# Case Study: A Three-Helix Minibinder and an Autoinducer Binding Domain

The target is an autoinducer binding domain-containing protein from Pseudomonas.

Target sequence: MKCRTIEHWQRLSDLPAMLDALPDITNELGFRFHDFSFCSPGHHVESGNLPAGAPALIHAALELSAPHQQGSELPLFWTPEIFAATPDMWARAQAMGLTHGWVQPLHDGTARSSLALLRPDASVSAAELYEKAAIVIWVGKQLHRAAAQAGHGGSSV

Starting binder sequence: MSLERYVRSVIEFVAEEAREVLRAVRSESSSSEAREFARELLSQVFDEMARAFRRFLRFLKDSNLSERTIRELLENFREFVAKVLARILEYLLR

Computed backbone of the complex, before any changes:
Amino acid sequence: MKCRTIEHWQRLSDLPAMLDALPDITNELGFRFHDFSFCSPGHHVESGNLPAGAPALIHAALELSAPHQQGSELPLFWTPEIFAATPDMWARAQAMGLTHGWVQPLHDGTARSSLALLRPDASVSAAELYEKAAIVIWVGKQLHRAAAQAGHGGSSV
Amino acid sequence: MSLERYVRSVIEFVAEEAREVLRAVRSESSSSEAREFARELLSQVFDEMARAFRRFLRFLKDSNLSERTIRELLENFREFVAKVLARILEYLLR
Repeated sequence: MKCRTIEHWQRLSDLPAMLDALPDITNELGFRFHDFSFCSPGHHVESGNLPAGAPALIHAALELSAPHQQGSELPLFWTPEIFAATPDMWARAQAMGLTHGWVQPLHDGTARSSLALLRPDASVSAAELYEKAAIVIWVGKQLHRAAAQAGHGGSSV
Repeated sequence: MSLERYVRSVIEFVAEEAREVLRAVRSESSSSEAREFARELLSQVFDEMARAFRRFLRFLKDSNLSERTIRELLENFREFVAKVLARILEYLLR
């Protein structure tokens, strides 16, 4: 695994700069698509390189997962089982090239976020998950922190 | 504390968490077949995590990440492993 962008990225603190570099981090982690979503009272961020409508599928996947509705911060694997009761949603995801990956959630009081990393061609093995999870979680935490700070600076006006 | 000593403490923490899960399964399981399945599953998970952790440490060693970032990444690994093992225990005792 090579993730050279993280060496520069660790010094960034403003959300726009971090989001601009996120595609490179995504590619270096072995994924083609990303989506970062942040939600807190009065403030939300959605940023990614997904086709239109695809972020709604990621949010639906988290809503369909009982553990994640209950606040689990374990990865949600991007597999057809997520949409077993709604197979049309999975078909739409596959048509967009969103076949493999994972969604990494974070819960922080009244704020929550997710970082989705997706690709069309290769499944995520347990070995890949264990190797990369610490980095993916760390990236998600940095984005969450920066998004929370942006809301404080921008929300009053 | 040196980074080498901290890395060793993370390894020791992960090993102890895995042993605690196995002890809980042994005390809660009603059948010897279920206990043996759980032991084999946990052994495979631990072996895969150990191999992945060695690759992760190689990445950290070869990087120009700050010591602060490296410690945060190691803490995230430790927390992740603890959550995975807790979820496996919950699943096995259903």

Every structure and every verdict on binding below was computed; none was measured in a laboratory.

1. Round 1 combined R55Y, F56A and F80M, and the triple mutant ranked far worse than the parent sequence, here the starting design. In the parent, binder Arg55 and Phe56 sat on helix 2. Arg55 formed a salt bridge with target Glu131, while Phe56 lay against Ala134 and Ile135. Phe80, on helix 3, filled a target pocket lined by Pro75, Leu129, Tyr130, Ala133 and Ile137. The mutant gave no trustworthy docked pose, so its new contacts cannot be read. A plausible reason is the joint loss of a charge pair and of aromatic bulk, but the three effects cannot be separated. The parent stayed in place.

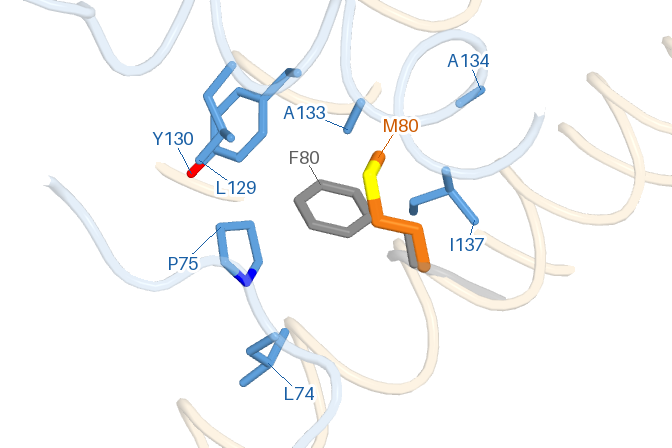
F80M, with the old side chain in gray, the new one in orange and target residues, including Tyr130, Ala133 and Ile137, in blue; the variant is laid onto the earlier design's pose. Dashes in these pictures mark polar contacts in a single prediction; the text follows the consensus of the predictions, so the two can differ.

2. Round 2 paired A52N with F59H on helix 2. This was a much poorer predicted binder than the parent sequence, which was kept. Binder Ala52 had rested against target Tyr130 and Glu131, and Phe59 had reached Met1, Cys3 and Ile135. The model could not place the mutant with confidence, leaving no new contacts to compare. Both mutations put a more polar side chain where the parent had a nonpolar one, which may suit these largely greasy surroundings badly. Which of the two mattered more is unknown.

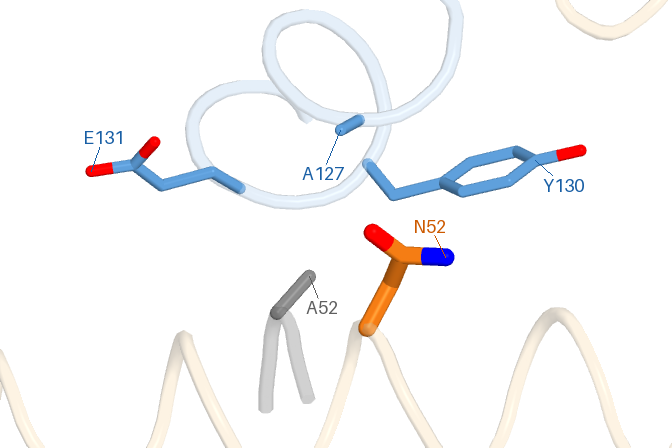
A52N, shown with target residues Ala127, Tyr130 and Glu131.

3. Round 3 brought together E48P, L65F and E72W, and was predicted to diminish binding severely relative to the unchanged parent sequence. Glu48, on helix 2, had lain along target Tyr130. Leu65, in the loop between helices 2 and 3, had covered Ile6 and Glu7, and Glu72, on helix 3, had hydrogen-bonded to Trp138. No reliable pose emerged for the mutant. Proline commonly disrupts a helix, so E48P is one likely contributor, though the other two changes cannot be cleared.

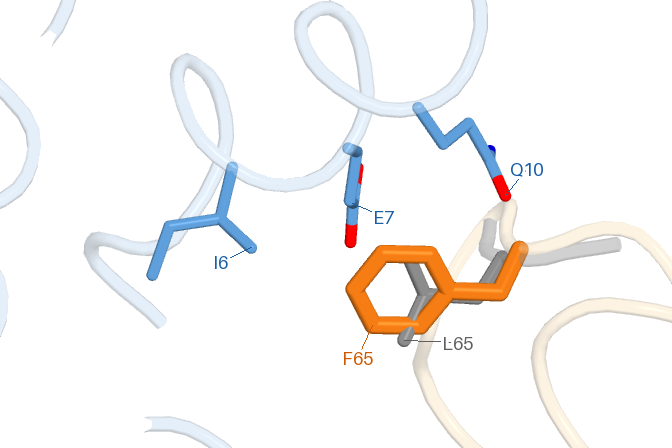
L65F, shown with target residues Ile6, Glu7 and Gln10.

4. Round 4 tested R5E + M49L + K61R, and the result ranked about level with the parent sequence, which was retained. Arg5 on helix 1 and Lys61 on helix 2 had no lasting contact with the target, before or after. Position 49, on helix 2, met target Tyr130 as methionine and still did so as leucine. One nonpolar side chain replaced another at the only contacting site, which probably explains the small effect. The binder's own Phe77 also gained a contact with target Ala134.

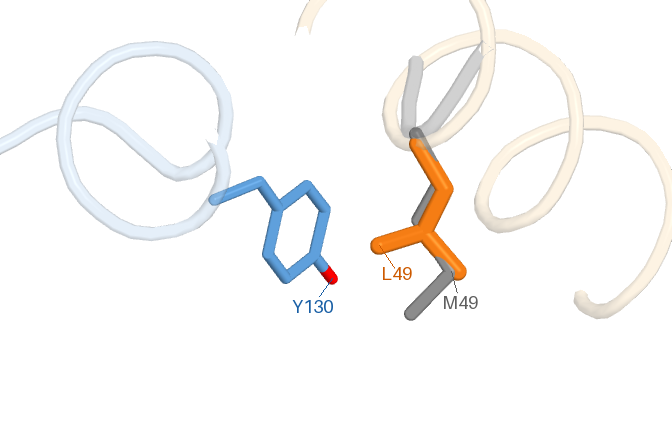
M49L, shown with target residue Tyr130.

5. Round 5 introduced V45L, A52V and F59L, all on helix 2, and ranked far worse than the parent sequence, so none was carried forward. Leu45 made a fuller contact with target Tyr130 than Val45 had. Against that, Val52 only grazed Tyr130 and lost Glu131, Met49 came away from Tyr130, and Leu59 kept Cys3 but lost Met1 and Ile135. Glu48 picked up Ala127. The smaller, non-aromatic side chain at 59 may have covered too little of the target, although the shifts at 49 and 52 could matter as much.

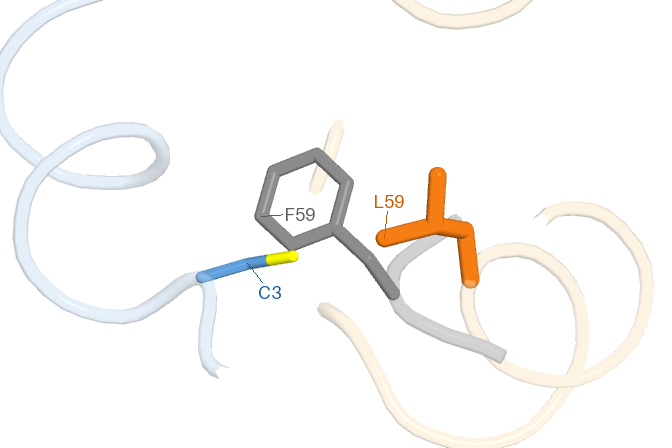
F59L, shown with target residue Cys3, the old binder being laid onto the new pose.

6. Round 6 joined M49L, L65Q and F80K. It was a far poorer predicted binder than the parent sequence, which remained the reference. Before the change, Met49 touched target Tyr130, Leu65 covered Ile6 and Glu7, and Phe80 occupied its pocket around Leu129, Tyr130 and Ala133. The mutant's pose was too uncertain to interpret. M49L had made little difference in round 4, so suspicion falls on the other two, which put polar or charged groups at greasy contact sites. The round does not divide the blame between them.

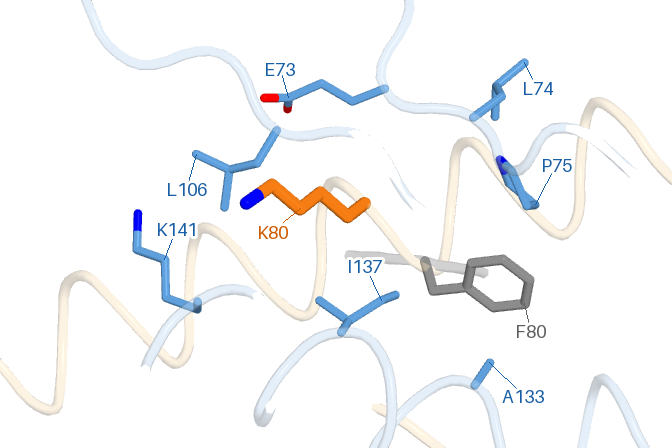
F80K, shown with target residues including Glu73, Leu74, Ala133 and Lys141.

7. Round 7 made V7I on helix 1 together with K83Q on helix 3, and the pair ranked better than the parent sequence. Both mutations were therefore carried forward. Position 7 had no lasting target contact as either residue. Lys83 had formed a salt bridge with target Glu73 and rested on Leu74; Gln83 kept only the contact with Leu74. A lost salt bridge would not ordinarily suggest a gain, and the contacts do not explain this one.

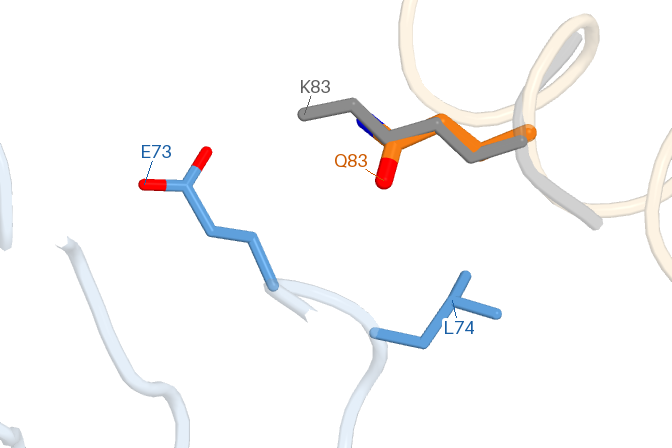
K83Q, shown with target residues Glu73 and Leu74.

8. Round 8 added M49L, F80A and E90R to the new parent sequence and was predicted to diminish binding greatly, so that parent stood. Leu49 still met target Tyr130, and Arg90, near the end of helix 3, made only a slight contact with Leu74. At position 80 the change was drastic. Phe80 had touched Leu74, Pro75, Leu129, Tyr130, Ala133 and Ile137, whereas Ala80 lightly brushed Ala133, Ala134 and Ile137. The likeliest reason is the loss of the large aromatic side chain, since the other two sites changed little.

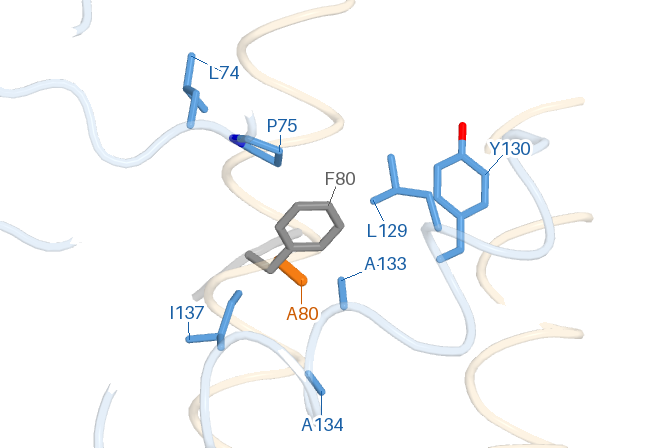
F80A, shown with target residues including Leu74, Leu129, Tyr130 and Ile137.

9. Round 9 tried R55K, N64D and N76A together, and the outcome was nearly indistinguishable from the parent sequence, which was kept. Lys55 still touched target Glu131 but no longer formed the salt bridge. Asp64, in the loop, preserved its backbone's hydrogen bond to Glu7. On helix 3, Ala76 gave up a hydrogen bond to Lys141 but stayed against Ala134 and Ile137. The small overall effect perhaps reflects how much of the nonpolar contact survived.

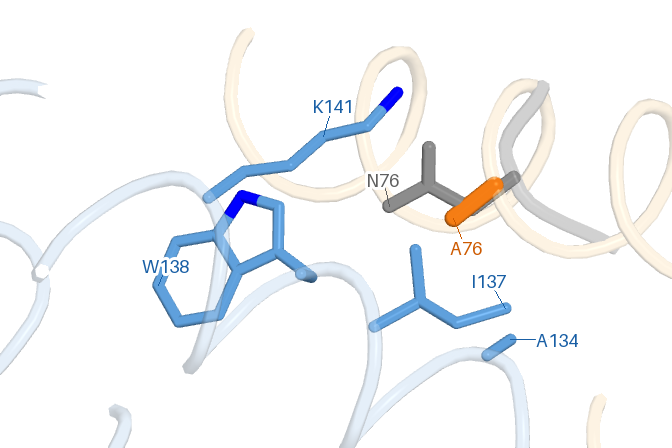
N76A, shown with target residues Ala134, Ile137, Trp138 and Lys141.

10. Round 10 changed three neighbors on helix 3, L85F, A86E and R87M, and the set was a better predicted binder than the parent sequence. All three were carried forward. Positions 85 and 86 had no lasting target contact before or after. Arg87 had lain against target Leu74, and Met87 did the same. An uncharged, nonpolar side chain may suit Leu74 better than arginine, but the round does not isolate that mutation from its two companions.

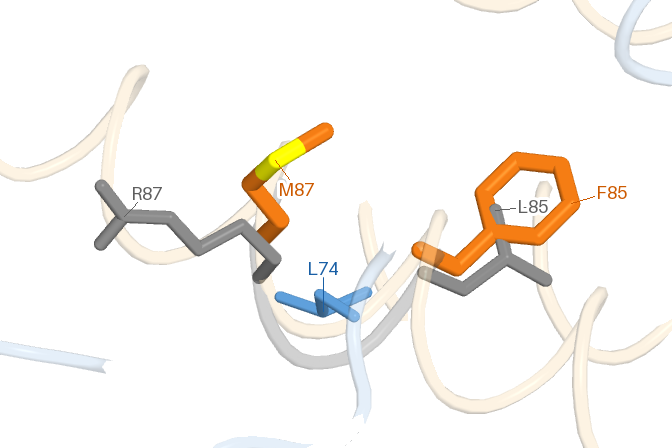
R87M and L85F, shown with target residue Leu74.

11. Round 11 combined M49L, R55K and N76A, and was predicted to boost binding over the parent sequence. These mutations joined the five already carried. Leu49 kept target Tyr130, while Lys55 lost its hold on Glu131 altogether. Ala76 lost the hydrogen bond to Lys141 but now touched Trp138 as well as Ala134 and Ile137. Elsewhere, Glu72 gained a salt bridge with Arg145 and the Gln83 side chain a hydrogen bond to the backbone of Glu73, while Phe56 lost Ile135 and Phe80 lost Pro75. The new charge pair at Glu72 may have helped, but no single mutation can claim the gain.

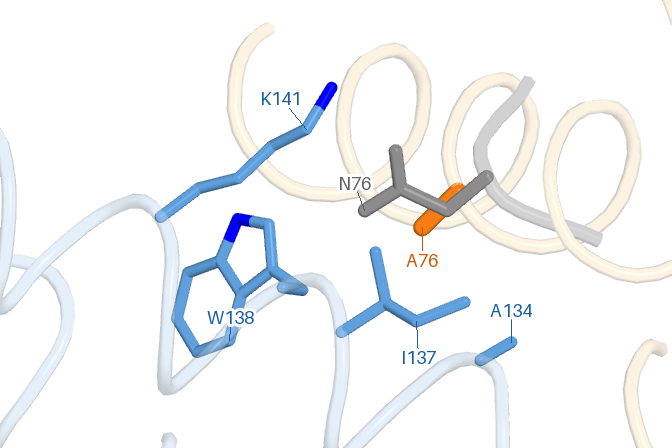
N76A, shown with target residues Ala134, Ile137, Trp138 and Lys141.

12. Round 12 applied N64R, E86D and E90W, and ranked worse than the parent sequence, which was not replaced. Arg64 retained its backbone hydrogen bonds to target Glu7 and Gln10. Lys55 even regained a salt bridge with Glu131, and binder Arg68 moved away from the similarly charged Arg145. The losses lay at the end of helix 3: Asp86 and Trp90 no longer reached Leu74, and Met87 left Pro75. Asp86 is shorter than glutamate, which might account for its lost contact, but the cause of the lower rank is not settled.

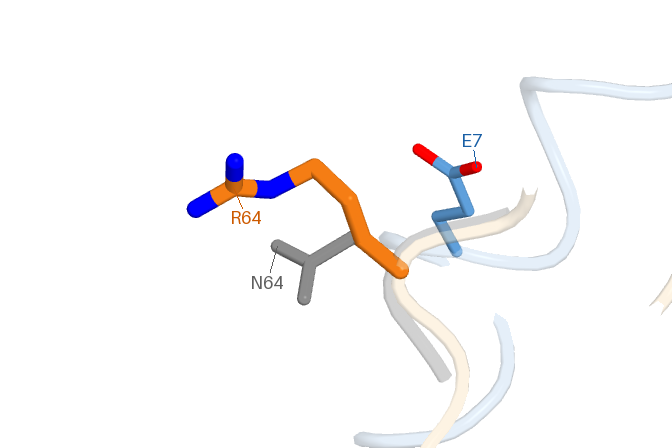
N64R, shown with target residue Glu7.

13. Round 13 set L65Y, R68Y and E72K into the parent sequence, and the predicted binding fell heavily, so the parent was kept. Tyr65 gained a side-chain hydrogen bond to the backbone of target Cys3 but lost Gln10. Tyr68 replaced an arginine near Arg145 and settled against Gln10. Meanwhile Asn64 lost all its contacts with Glu7 and Gln10. Lys72 gave up both the hydrogen bond to Trp138 and the salt bridge with Arg145. Putting a positive charge near that arginine is a probable fault, though the loop's disturbance may weigh equally.

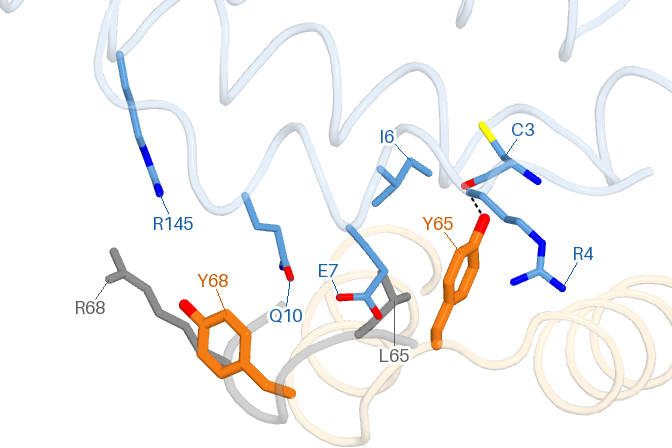
L65Y and R68Y, shown with target residues including Cys3, Glu7, Gln10 and Arg145.

14. Round 14 united N64V, L73A and M87L, and was a far poorer predicted binder than the parent sequence, which held its place. Val64 still touched target Glu7, but the backbone hydrogen bonds to Glu7 and Gln10 were gone. On helix 3, Leu73 had covered Ile135 and Trp138; Ala73 made only faint contact with Ala134 and Trp138. Leu87 lost Leu74, Pro75 and Phe77 of the target entirely. Less nonpolar coverage along helix 3 is a reasonable explanation, shared among mutations that cannot be ranked.

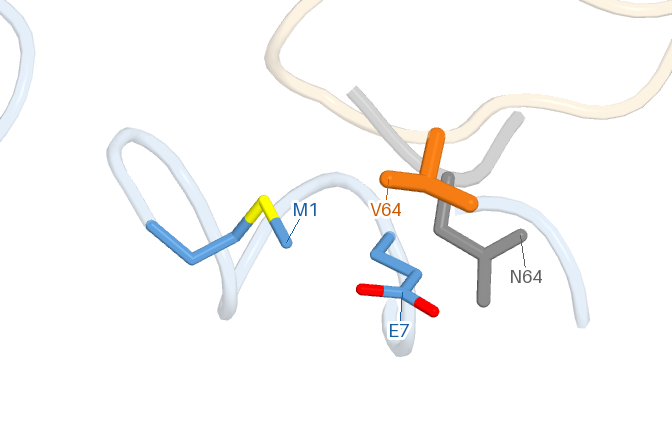
N64V, shown with target residues Met1 and Glu7.

15. Round 15 placed T69F and E86D on helix 3, and the double mutant ranked far below the parent sequence, which remained unchanged. Thr69 had hydrogen-bonded to target Gln10 and also touched Trp138, while Glu86 had lain against Leu74. No dependable pose was obtained. Phenylalanine is much larger than threonine and cannot replace its side-chain hydrogen bond, which may explain much of the fall, but E86D was present too.

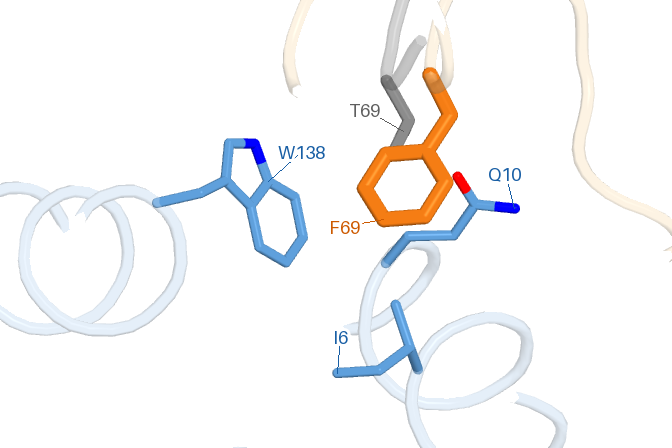
T69F, shown with target residues Ile6, Gln10 and Trp138.

16. Round 16 mutated S63Y, N64H and L73G, and was predicted to diminish binding strongly compared with the parent sequence, which was kept. Tyr63 gained contacts with target Lys2 and Cys3, including side-chain hydrogen bonds to their backbones. His64, however, lost the backbone hydrogen bonds to Glu7 and Gln10, and Gly73 scarcely met Trp138. Leu65 lost Ile6, and Glu79 came near the similarly charged Glu73. Glycine has no side chain to cover Ile135 and Trp138, a likely part of the loss, alongside the altered loop.

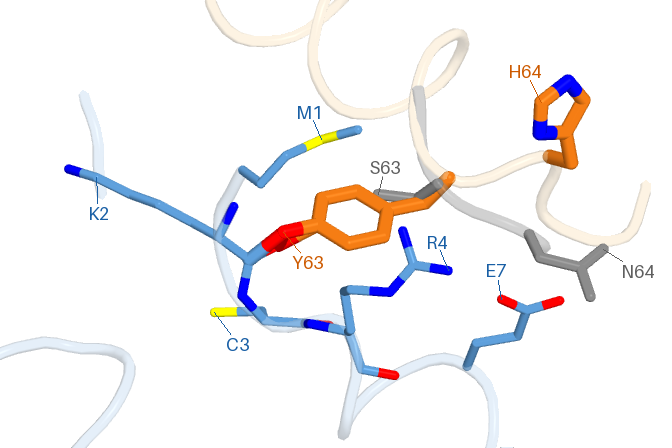
S63Y and N64H, shown with target residues including Lys2, Cys3 and Glu7.

The best design overall was the product of round 11, carrying V7I, M49L, R55K, N76A, K83Q, L85F, A86E and R87M. It ranked far better than the starting design, with a confidently predicted interface.

Final binder sequence: MSLERYIRSVIEFVAEEAREVLRAVRSESSSSEAREFARELLSQVFDELARAFRKFLRFLKDSNLSERTIRELLEAFREFVAQVFEMILEYLLR

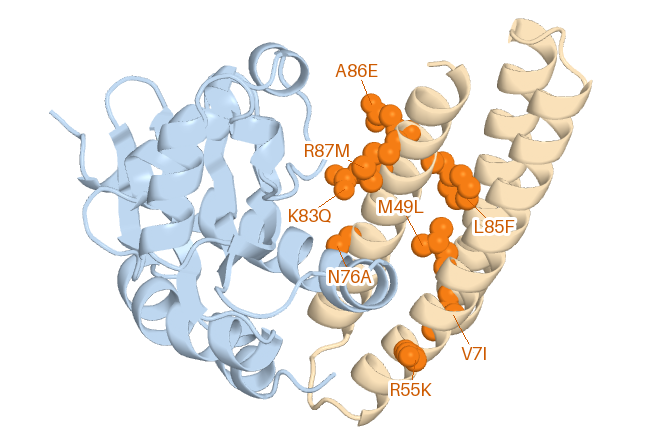
The whole final complex, with the target in pale blue, the binder in pale orange and the side chains that differ from the start as orange spheres.

What this target wants from a binder, according to the predictions, is first a nonpolar face on helices 2 and 3. Position 80 favors phenylalanine: methionine, lysine and alanine all appeared in much poorer sets, and alanine gives the clearest case. Leucine is favored at 73, where alanine and glycine accompanied large losses. Phe56 and Phe59 are also best kept, and Ala52 is best left small and nonpolar, though every test of these three came with other changes. Position 49 accepts methionine or leucine.

The loop and the start of helix 3 need more exact chemistry. At 64, the predictions favor preserving the backbone hydrogen bonds to target Glu7 and Gln10; aspartate was tolerated, while valine and histidine coincided with their loss. Leu65, Thr69 and Glu72 are safest unchanged, and a positive charge at 72, facing target Arg145, is best avoided.

Around target Leu74, glutamine at 83 and methionine at 87 came with gains, and glutamate at 86 looks preferable to aspartate, all with the doubt that shared rounds leave. Polar contacts at the edge seem more negotiable: Lys55 and Ala76 belong to the best design despite losing bonds the parent had. Proline within helix 2 is a poor risk.